# Tuning a nanobody against a bacterial cyclophilin-like domain

The target is a bacterial protein containing a cyclophilin-like domain. The binder, a 122-residue nanobody, covers a site made of a helix, neighbouring strands and the surrounding loops. All structures and binding outcomes here are computed, not measured.

Target sequence: MVSEMQIKFTSNGKTMQATLESNNAAKHFYQLLPLTLKVEDFANAEKIATLPEKLNLQGLPAGTDADAGDITYYAPWGNLALFYKQQSYANGLIKLGKITGDSQFFKSLGQADVTIEPL

Starting nanobody: QVQLVESGGALVQPGGSLRLSCAASGFTVSINTMRWYRQAPGKEREWVAGIQKITGGTSYEDSVEGRFTISRDDARNTVYLQMNSLKPEDTAVYYCTKVTFDPLTGDLYEYWGQGTQVTVSS

Co-folded model of the target and the binder:
């Protein structure tokens, strides 16, 4: 078994650790790492980035809510969604994990690349 | 059956260079994300470098960035780690790994080689 799926975000010299869920989408996401992604702001609540392939959703609920610091996947568009504000339940939203530090970390990401690595 | 065999570890002086090899069988390197980890005595394993299966993009742990380069040779089904400007803190057993996710069972499994020892004497 892979021990705790811990990952690290790096952008512009800033870093943040996160812990992934043990669900199928999170495991699939972990298998893709490392990734370097271009992020952009969406709805003043999240940063989004397209993943290079769609994640496996077998056995997962239809959607979820999200809190600041949550790492999620929006299945209809195949993108990572990194929240820095609370989000009410959205169909198609899948929780992958959560950062371990300041819940506002994702707000600080610009249009610069973000590198995501296994820890 | 998946196998990974690391080689190329040696004793070197600080500032020296080594190239590690990871010969793979039972799967195709060029369509899989491949990673290097290392483990120093008394420490936990740490990720060192990776090459992404889809994009071919590479990424490195901060302390080796600019000194180490991961690459692959599709014809030989082999992954390399070129290590330059070696420091005593790079002393570790280096492992090549492949992470497999089985979407039918939900199993996430890591395949590890036996490792190759790199020693940088101060």
């Amino acid at each position: 078994m892979v021990s705790e799926m811990q990952i690290k975000f790096t952008s512009n010299g800033k870093t943040m650790q996160a812990t992934l869920e043990s669900n199928n989408a999170a495991k699939h996401f972990y298998q893709l790492l490392p990734l370097t992604l271009k992020v952009e702001d969406f709805a003043n609540a999240e940063k989004i980035a397209t993943l290079p392939e769609k994640l496996n959703l077998q056995g997962l609920p239809a959607g979820t809510d999200a809190d600041a610091g949550d790492i999620t996947y929006y299945a209809p568009w195949g993108n990572l969604a990194l929240f820095y504000k609370q989000q009410s339940y959205a169909n198609g939203l899948i929780k992958l994990g959560k950062i371990t530090g300041d819940s506002q970390f994702f707000k600080s990401l610009g249009q610069a690349d973000v590198t995501i690595e296994p820890l | 059956q998946v196998q990974l065999v690391e080689s190329g570890g040696a004793l070197v002086q600080p500032g020296g260079s080594l190239r590690l090899s990871c010969a793979a069988s039972g799967f195709t390197v060029s369509i899989n994300t491949m990673r290097w980890y290392r483990q120093a005595p008394g420490k936990e394993r740490e990720w060192v470098a990776g090459i992404q299966k889809i994009t071919g993009g590479t990424s490195y742990e901060d302390s080796v960035e600019g000194r180490f380069t991961i690459s692959r040779d599709d014809a030989r089904n082999t992954v390399y780690l070129q290590m330059n400007s070696l420091k005593p803190e790079d002393t570790a057993v280096y492992y090549c790994t492949k992470v497999t996710f089985d979407p039918l069972t939900g199993d996430l499994y890591e395949y590890w080689g036996q490792g190759t020892q790199v020693t940088v004497s101060s």

Numbering runs sequentially along each chain, without an antibody scheme. The nanobody's third binding loop, CDR3, lies along the target helix around K27 to Q31, while CDR1 meets the end of that helix and CDR2 reaches target E53 and E117. Each variant is compared with the baseline, the best design so far.

## Q to I at position 52, L to A at position 108

Binder Q52 hydrogen-bonds to the backbone of target L32 and touches L35. Binder L108 nestles among target V2, M5, K27 and Y30. Do these substitutions change the binder's hold?

Prediction: Yes, it holds far less well.

No reliable bound structure emerges. Isoleucine cannot make glutamine's hydrogen bond, and alanine probably leaves a hydrophobic patch uncovered, but either could be responsible.

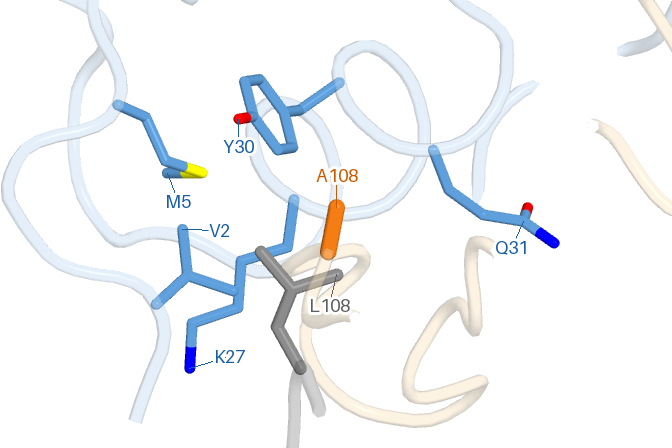
L to A at position 108, overlaid on the baseline pose near target V2, M5, K27 and Y30, with the old side chain gray, the new one orange and target residues blue. The close-ups each come from a single predicted structure, whose polar contacts are dashed; the description keeps to bonds found in a majority of the models.

## T to A at position 33

Binder T33, in CDR1, only grazes target Q31 through P34. Is trimming it enhancing, neutral or detrimental for affinity?

Prediction: Enhancing, and this variant becomes the baseline.

A33 also makes little contact, but the interface shifts. Binder Y37 gains packing and a hydrogen bond with target L119, and the backbone of binder F101 bonds to target Q31. Meanwhile, binder Q52 loses its hydrogen bond and I54 its packing. The smaller side chain may let the nanobody settle differently.

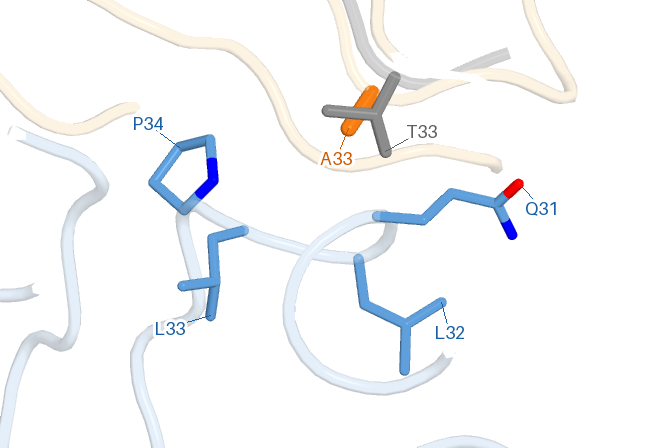
T to A at position 33, beside target Q31, L32, L33 and P34.

## R to H at position 35, L to V at position 108

Binder R35 hydrogen-bonds to the target backbone at Y30 and L33 and rests against Y30 and P118. Binder L108 covers the patch around target M5. Does this pair favour binding or disfavour it?

Prediction: It strongly disfavours it.

The nanobody cannot be placed with confidence. Both replacements are shorter and may fail to reach their partners.

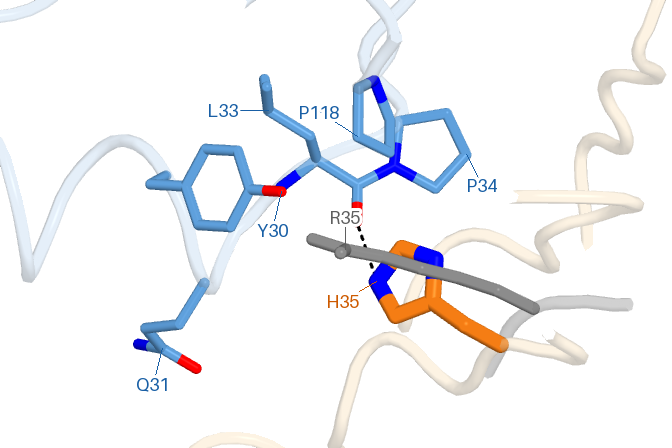
R to H at position 35, near target Y30, L33 and P118.

## F to M at position 101, G to P at position 106

Binder F101 lies against target N24, K27, H28, Q31 and N56, while the backbone of binder G106 hydrogen-bonds to target K27. Does this variant grip any differently?

Prediction: Yes, it loses much of its grip.

M101 gives up target Q31 and N56, and P106 touches target N24 but lacks the K27 bond. Binder D107 gains a salt bridge to target K27, while binder Y37 leaves target L119. Losing the ring, stiffening the loop or both could explain the drop.

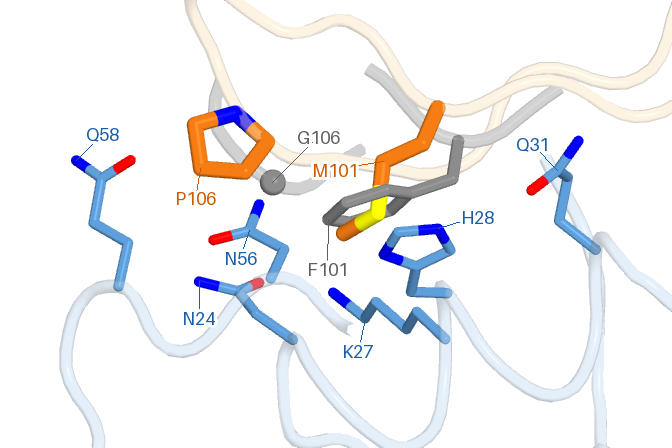
F to M at position 101 and G to P at position 106, with target N24, K27, H28, Q31 and N56.

## Q to M at position 52

Binder Q52 now simply leans on target L35. Would methionine enhance affinity, leave it alone or reduce it?

Prediction: It reduces it.

M52 touches both P34 and L35 on the target, so lost contact is no explanation. Perhaps a bulky hydrophobic side chain fits poorly here.

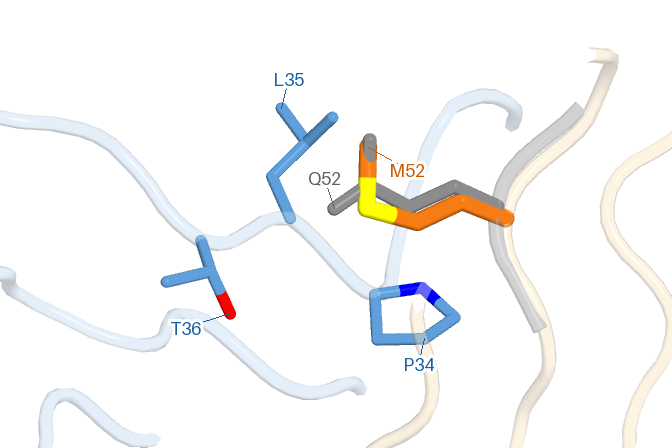
Q to M at position 52, beside target P34, L35 and T36.

## S to R at position 30, L to E at position 104

Neither binder S30 in CDR1 nor L104 in CDR3 consistently touches the target. Does placing charges there favour binding?

Prediction: It does, and both substitutions join the baseline.

The new residues make no lasting contact either, so the interface does not explain the gain, and neither can be credited alone.

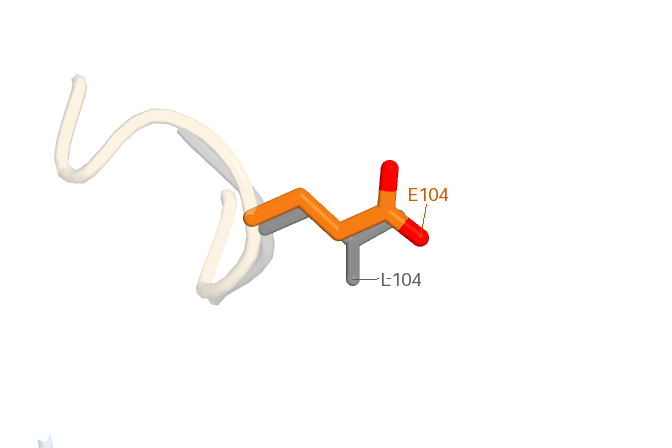
L to E at position 104, with no target residue near enough to draw.

## F to L at position 101

Binder F101 spans the target helix from N24 to Q31 and reaches N56. Does the hold change with leucine?

Prediction: Yes, it becomes far weaker.

L101 keeps only target K27 and H28, and its backbone bond to Q31 disappears. Methionine also covers less of this surface, which suggests that the broad, flat ring matters beyond being hydrophobic.

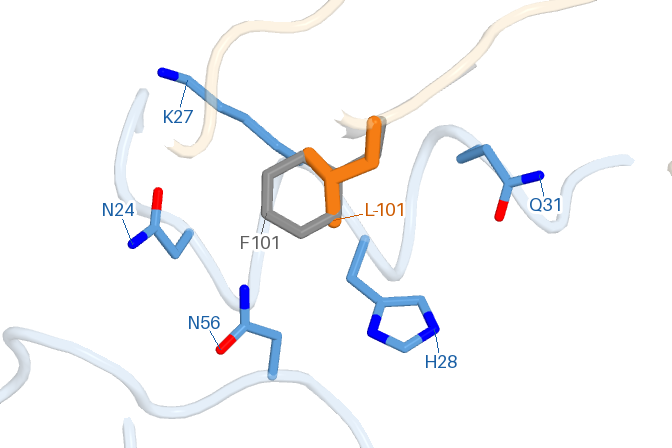
F to L at position 101, against target N24, K27, H28, Q31 and N56.

## S to N at position 59, P to Y at position 103

Binder S59 sits against target E117, and binder P103 brushes target N56 and Q58. Is this pair enhancing, neutral or detrimental?

Prediction: Detrimental.

N59 trades target E117 for P34, T115 and a hydrogen bond to T36. Y103 hydrogen-bonds to target H28 and Q31, and binder W47 picks up target P34. These additions leave the decline unexplained, though new hydrogen bonds may not repay the cost of stripping water from polar groups.

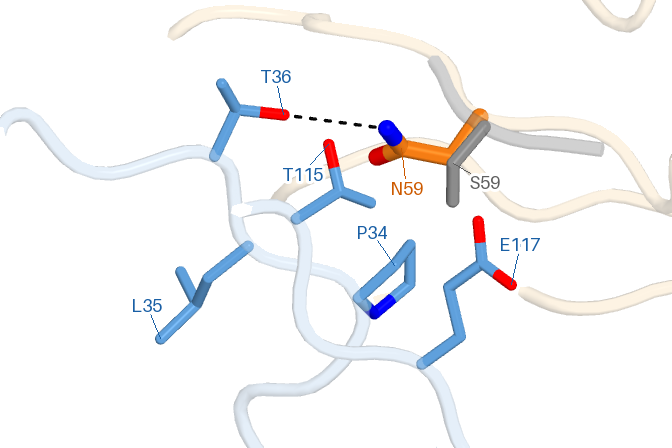
S to N at position 59, among target P34, T36, T115 and E117.

## Q to A at position 52, T to N at position 55, Y to T at position 109

Binder Q52 touches target L35, whereas binder T55 and Y109 have no regular partners. Do these substitutions favour binding or disfavour it?

Prediction: They favour it, and all three are carried forward.

A52 just skims target P34, binder W47 settles against that proline, and binder S59 hydrogen-bonds to target E117. Less bulk at 52 may help its neighbours fit, consistent with the isoleucine and methionine variants, but its effect is not isolated.

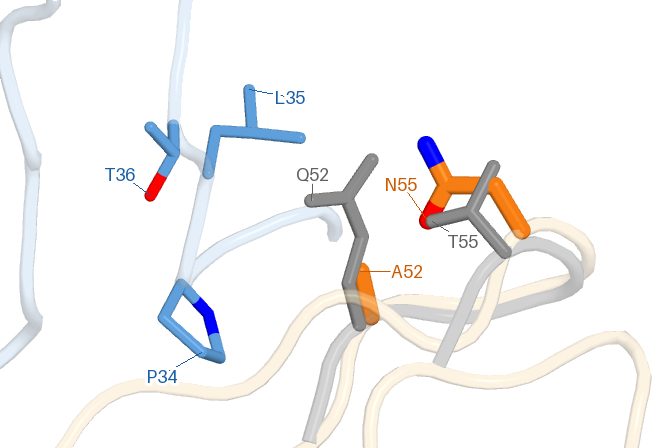
Q to A at position 52 and T to N at position 55, with target P34, L35 and T36.

## A to N at position 33, I to P at position 51, G to R at position 106

Binder A33 and I51 lightly touch the target around P34, and binder G106 bonds through its backbone to target K27. Does this variant hold on differently?

Prediction: Yes, much more weakly.

No convincing pose is found. Asparagine might crowd the interface, proline might distort the start of CDR2, and arginine might disrupt a turn that suits glycine.

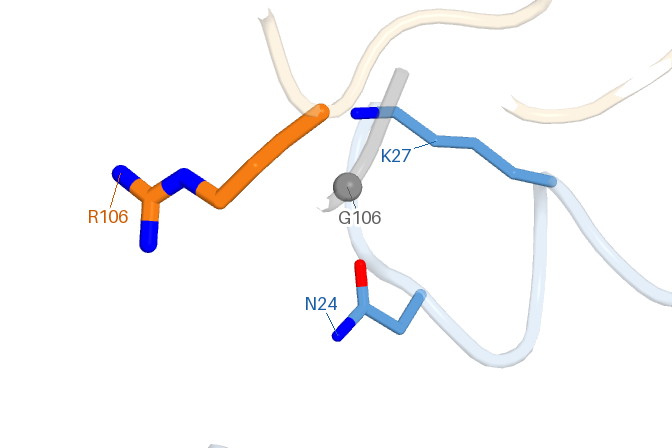
G to R at position 106, overlaid on the baseline pose near target N24 and K27.

## R to Q at position 35, T to S at position 58, S to T at position 59

Binder R35 bonds to the backbone of target Y30 and L33, binder T58 grazes target T36, and binder S59 engages target P34 and E117. How should we classify the effect on affinity?

Prediction: Strongly detrimental.

The bound arrangement is uncertain. Losing arginine's reach and charge is a plausible cause, echoing the histidine variant, although neither variant changes R35 alone.

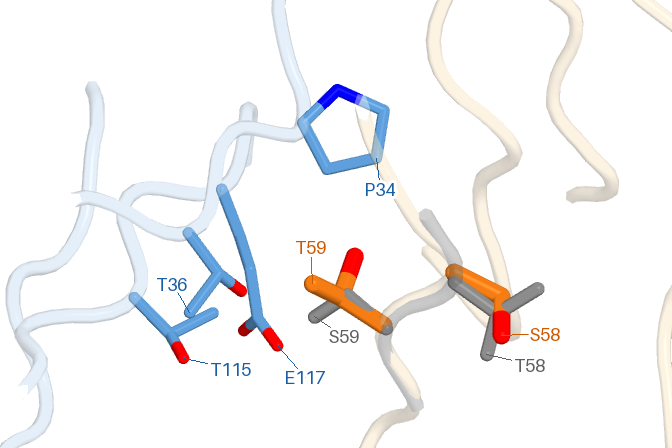
T to S at position 58 and S to T at position 59, overlaid on the baseline pose near target P34, T36, T115 and E117.

## A to R at position 33, S to L at position 59, F to E at position 101

Binder A33 sits by the end of the target helix, F101 covers that helix, and S59 hydrogen-bonds to target E117. Is binding favoured or disfavoured?

Prediction: Heavily disfavoured.

There is no dependable pose to inspect. Replacing the ring with a charge probably hurts, given the leucine result at 101, but crowding at 33 or a lost bond at 59 could contribute.

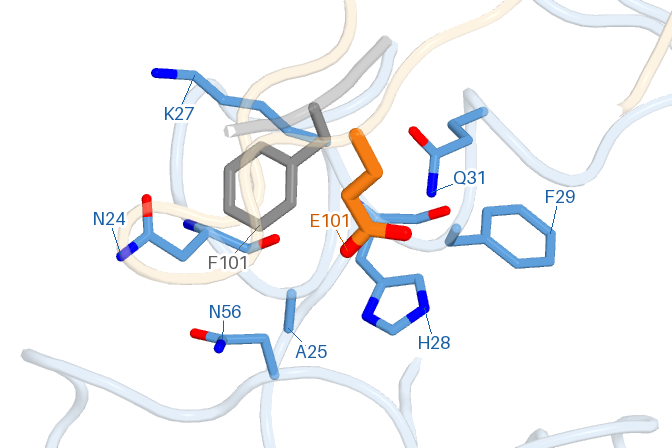
F to E at position 101, overlaid on the baseline pose by target N24, K27, H28, Q31 and N56.

## G to S at position 50, V to Q at position 99, T to S at position 100

Binder V99 presses against target Y30 and Q31. Binder G50 and T100 make glancing contact with target P34 and Q31, respectively. Does swapping them alter the grip?

Prediction: Yes, it weakens sharply.

The nanobody finds no clear placement. Glutamine may be too long and polar for valine's spot, or position 50 may lack room for serine.

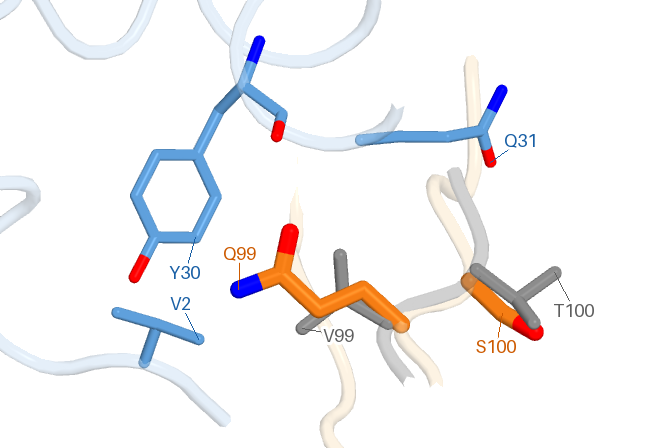
V to Q at position 99 and T to S at position 100, overlaid on the baseline pose near target V2, Y30 and Q31.

## K to L at position 53, S to N at position 59, G to L at position 106

Binder K53 forms a salt bridge with target E53, while binder S59 and G106 hydrogen-bond to target E117 and K27, respectively. Is this combination enhancing, neutral or detrimental?

Prediction: Severely detrimental.

No trustworthy complex results. Leucine cannot form the salt bridge, and the other substitutions may disturb hydrogen bonds, so the blame cannot be assigned.

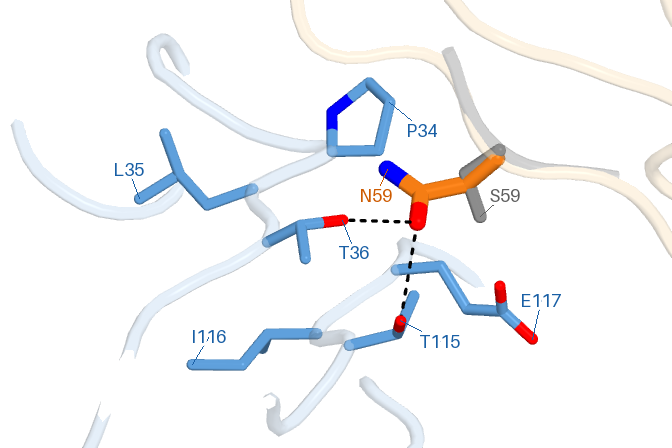
S to N at position 59, near target P34, T36, T115 and E117.

## G to I at position 50

Binder G50 makes only faint contact with target P34. Does adding a branched side chain favour binding or disfavour it?

Prediction: It disfavours it greatly.

This substitution alone leaves the pose unresolved. Glycine probably leaves room for target P34, which would also fit the result for the variant carrying serine here.

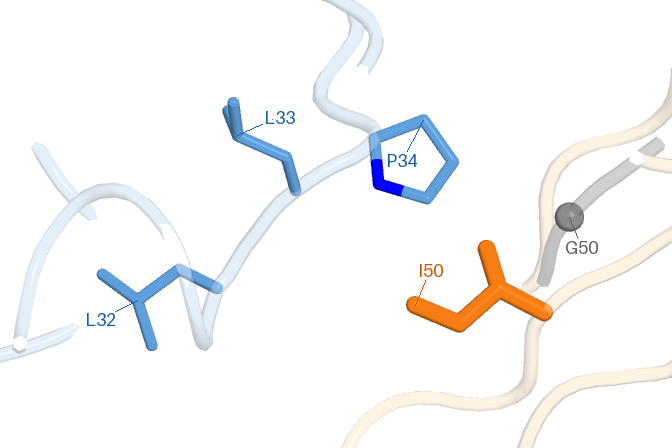
G to I at position 50, beside target L32, L33 and P34.

## What this target wants

The best design is predicted to bind far better than the start. It carries S to R at position 30, T to A at 33, Q to A at 52, T to N at 55, L to E at 104 and Y to T at 109.

Final nanobody: QVQLVESGGALVQPGGSLRLSCAASGFTVRINAMRWYRQAPGKEREWVAGIAKINGGTSYEDSVEGRFTISRDDARNTVYLQMNSLKPEDTAVYYCTKVTFDPETGDLTEYWGQGTQVTVSS

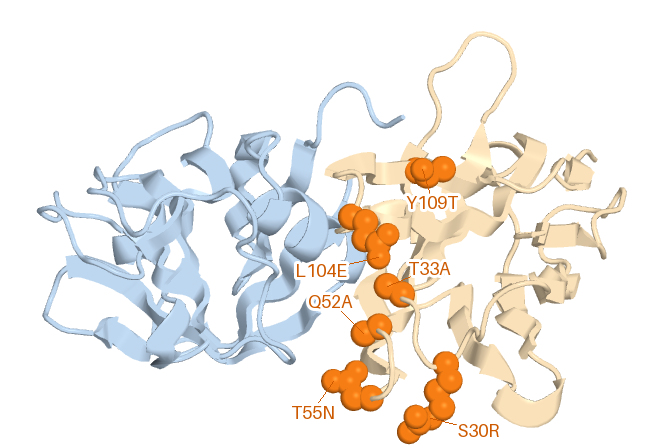
The final complex, with the target pale blue, the binder pale orange and substituted side chains as orange spheres.

On the binder, the predictions favour an aromatic F101 across the target helix and glycine at 50 beside target P34, both supported by single substitutions. Contacts and combined substitutions suggest keeping the long, positive R35 for the target backbone, hydrophobic V99 and L108 around target Y30, and flexible G106 by target K27. They also point to a small, polar S59 for target E117 and a positive K53 for target E53. The binder's framework aromatics Y37 and W47, along with E110, complete the modelled interface but are untested.

The predicted gains come from around these anchors, in variants with alanine at 33 or 52 or with changes outside the contact surface. The predictions argue against filling position 50, placing a bulky hydrophobic residue at 52 or shrinking the anchors, and they show that extra contacts need not mean a better binder.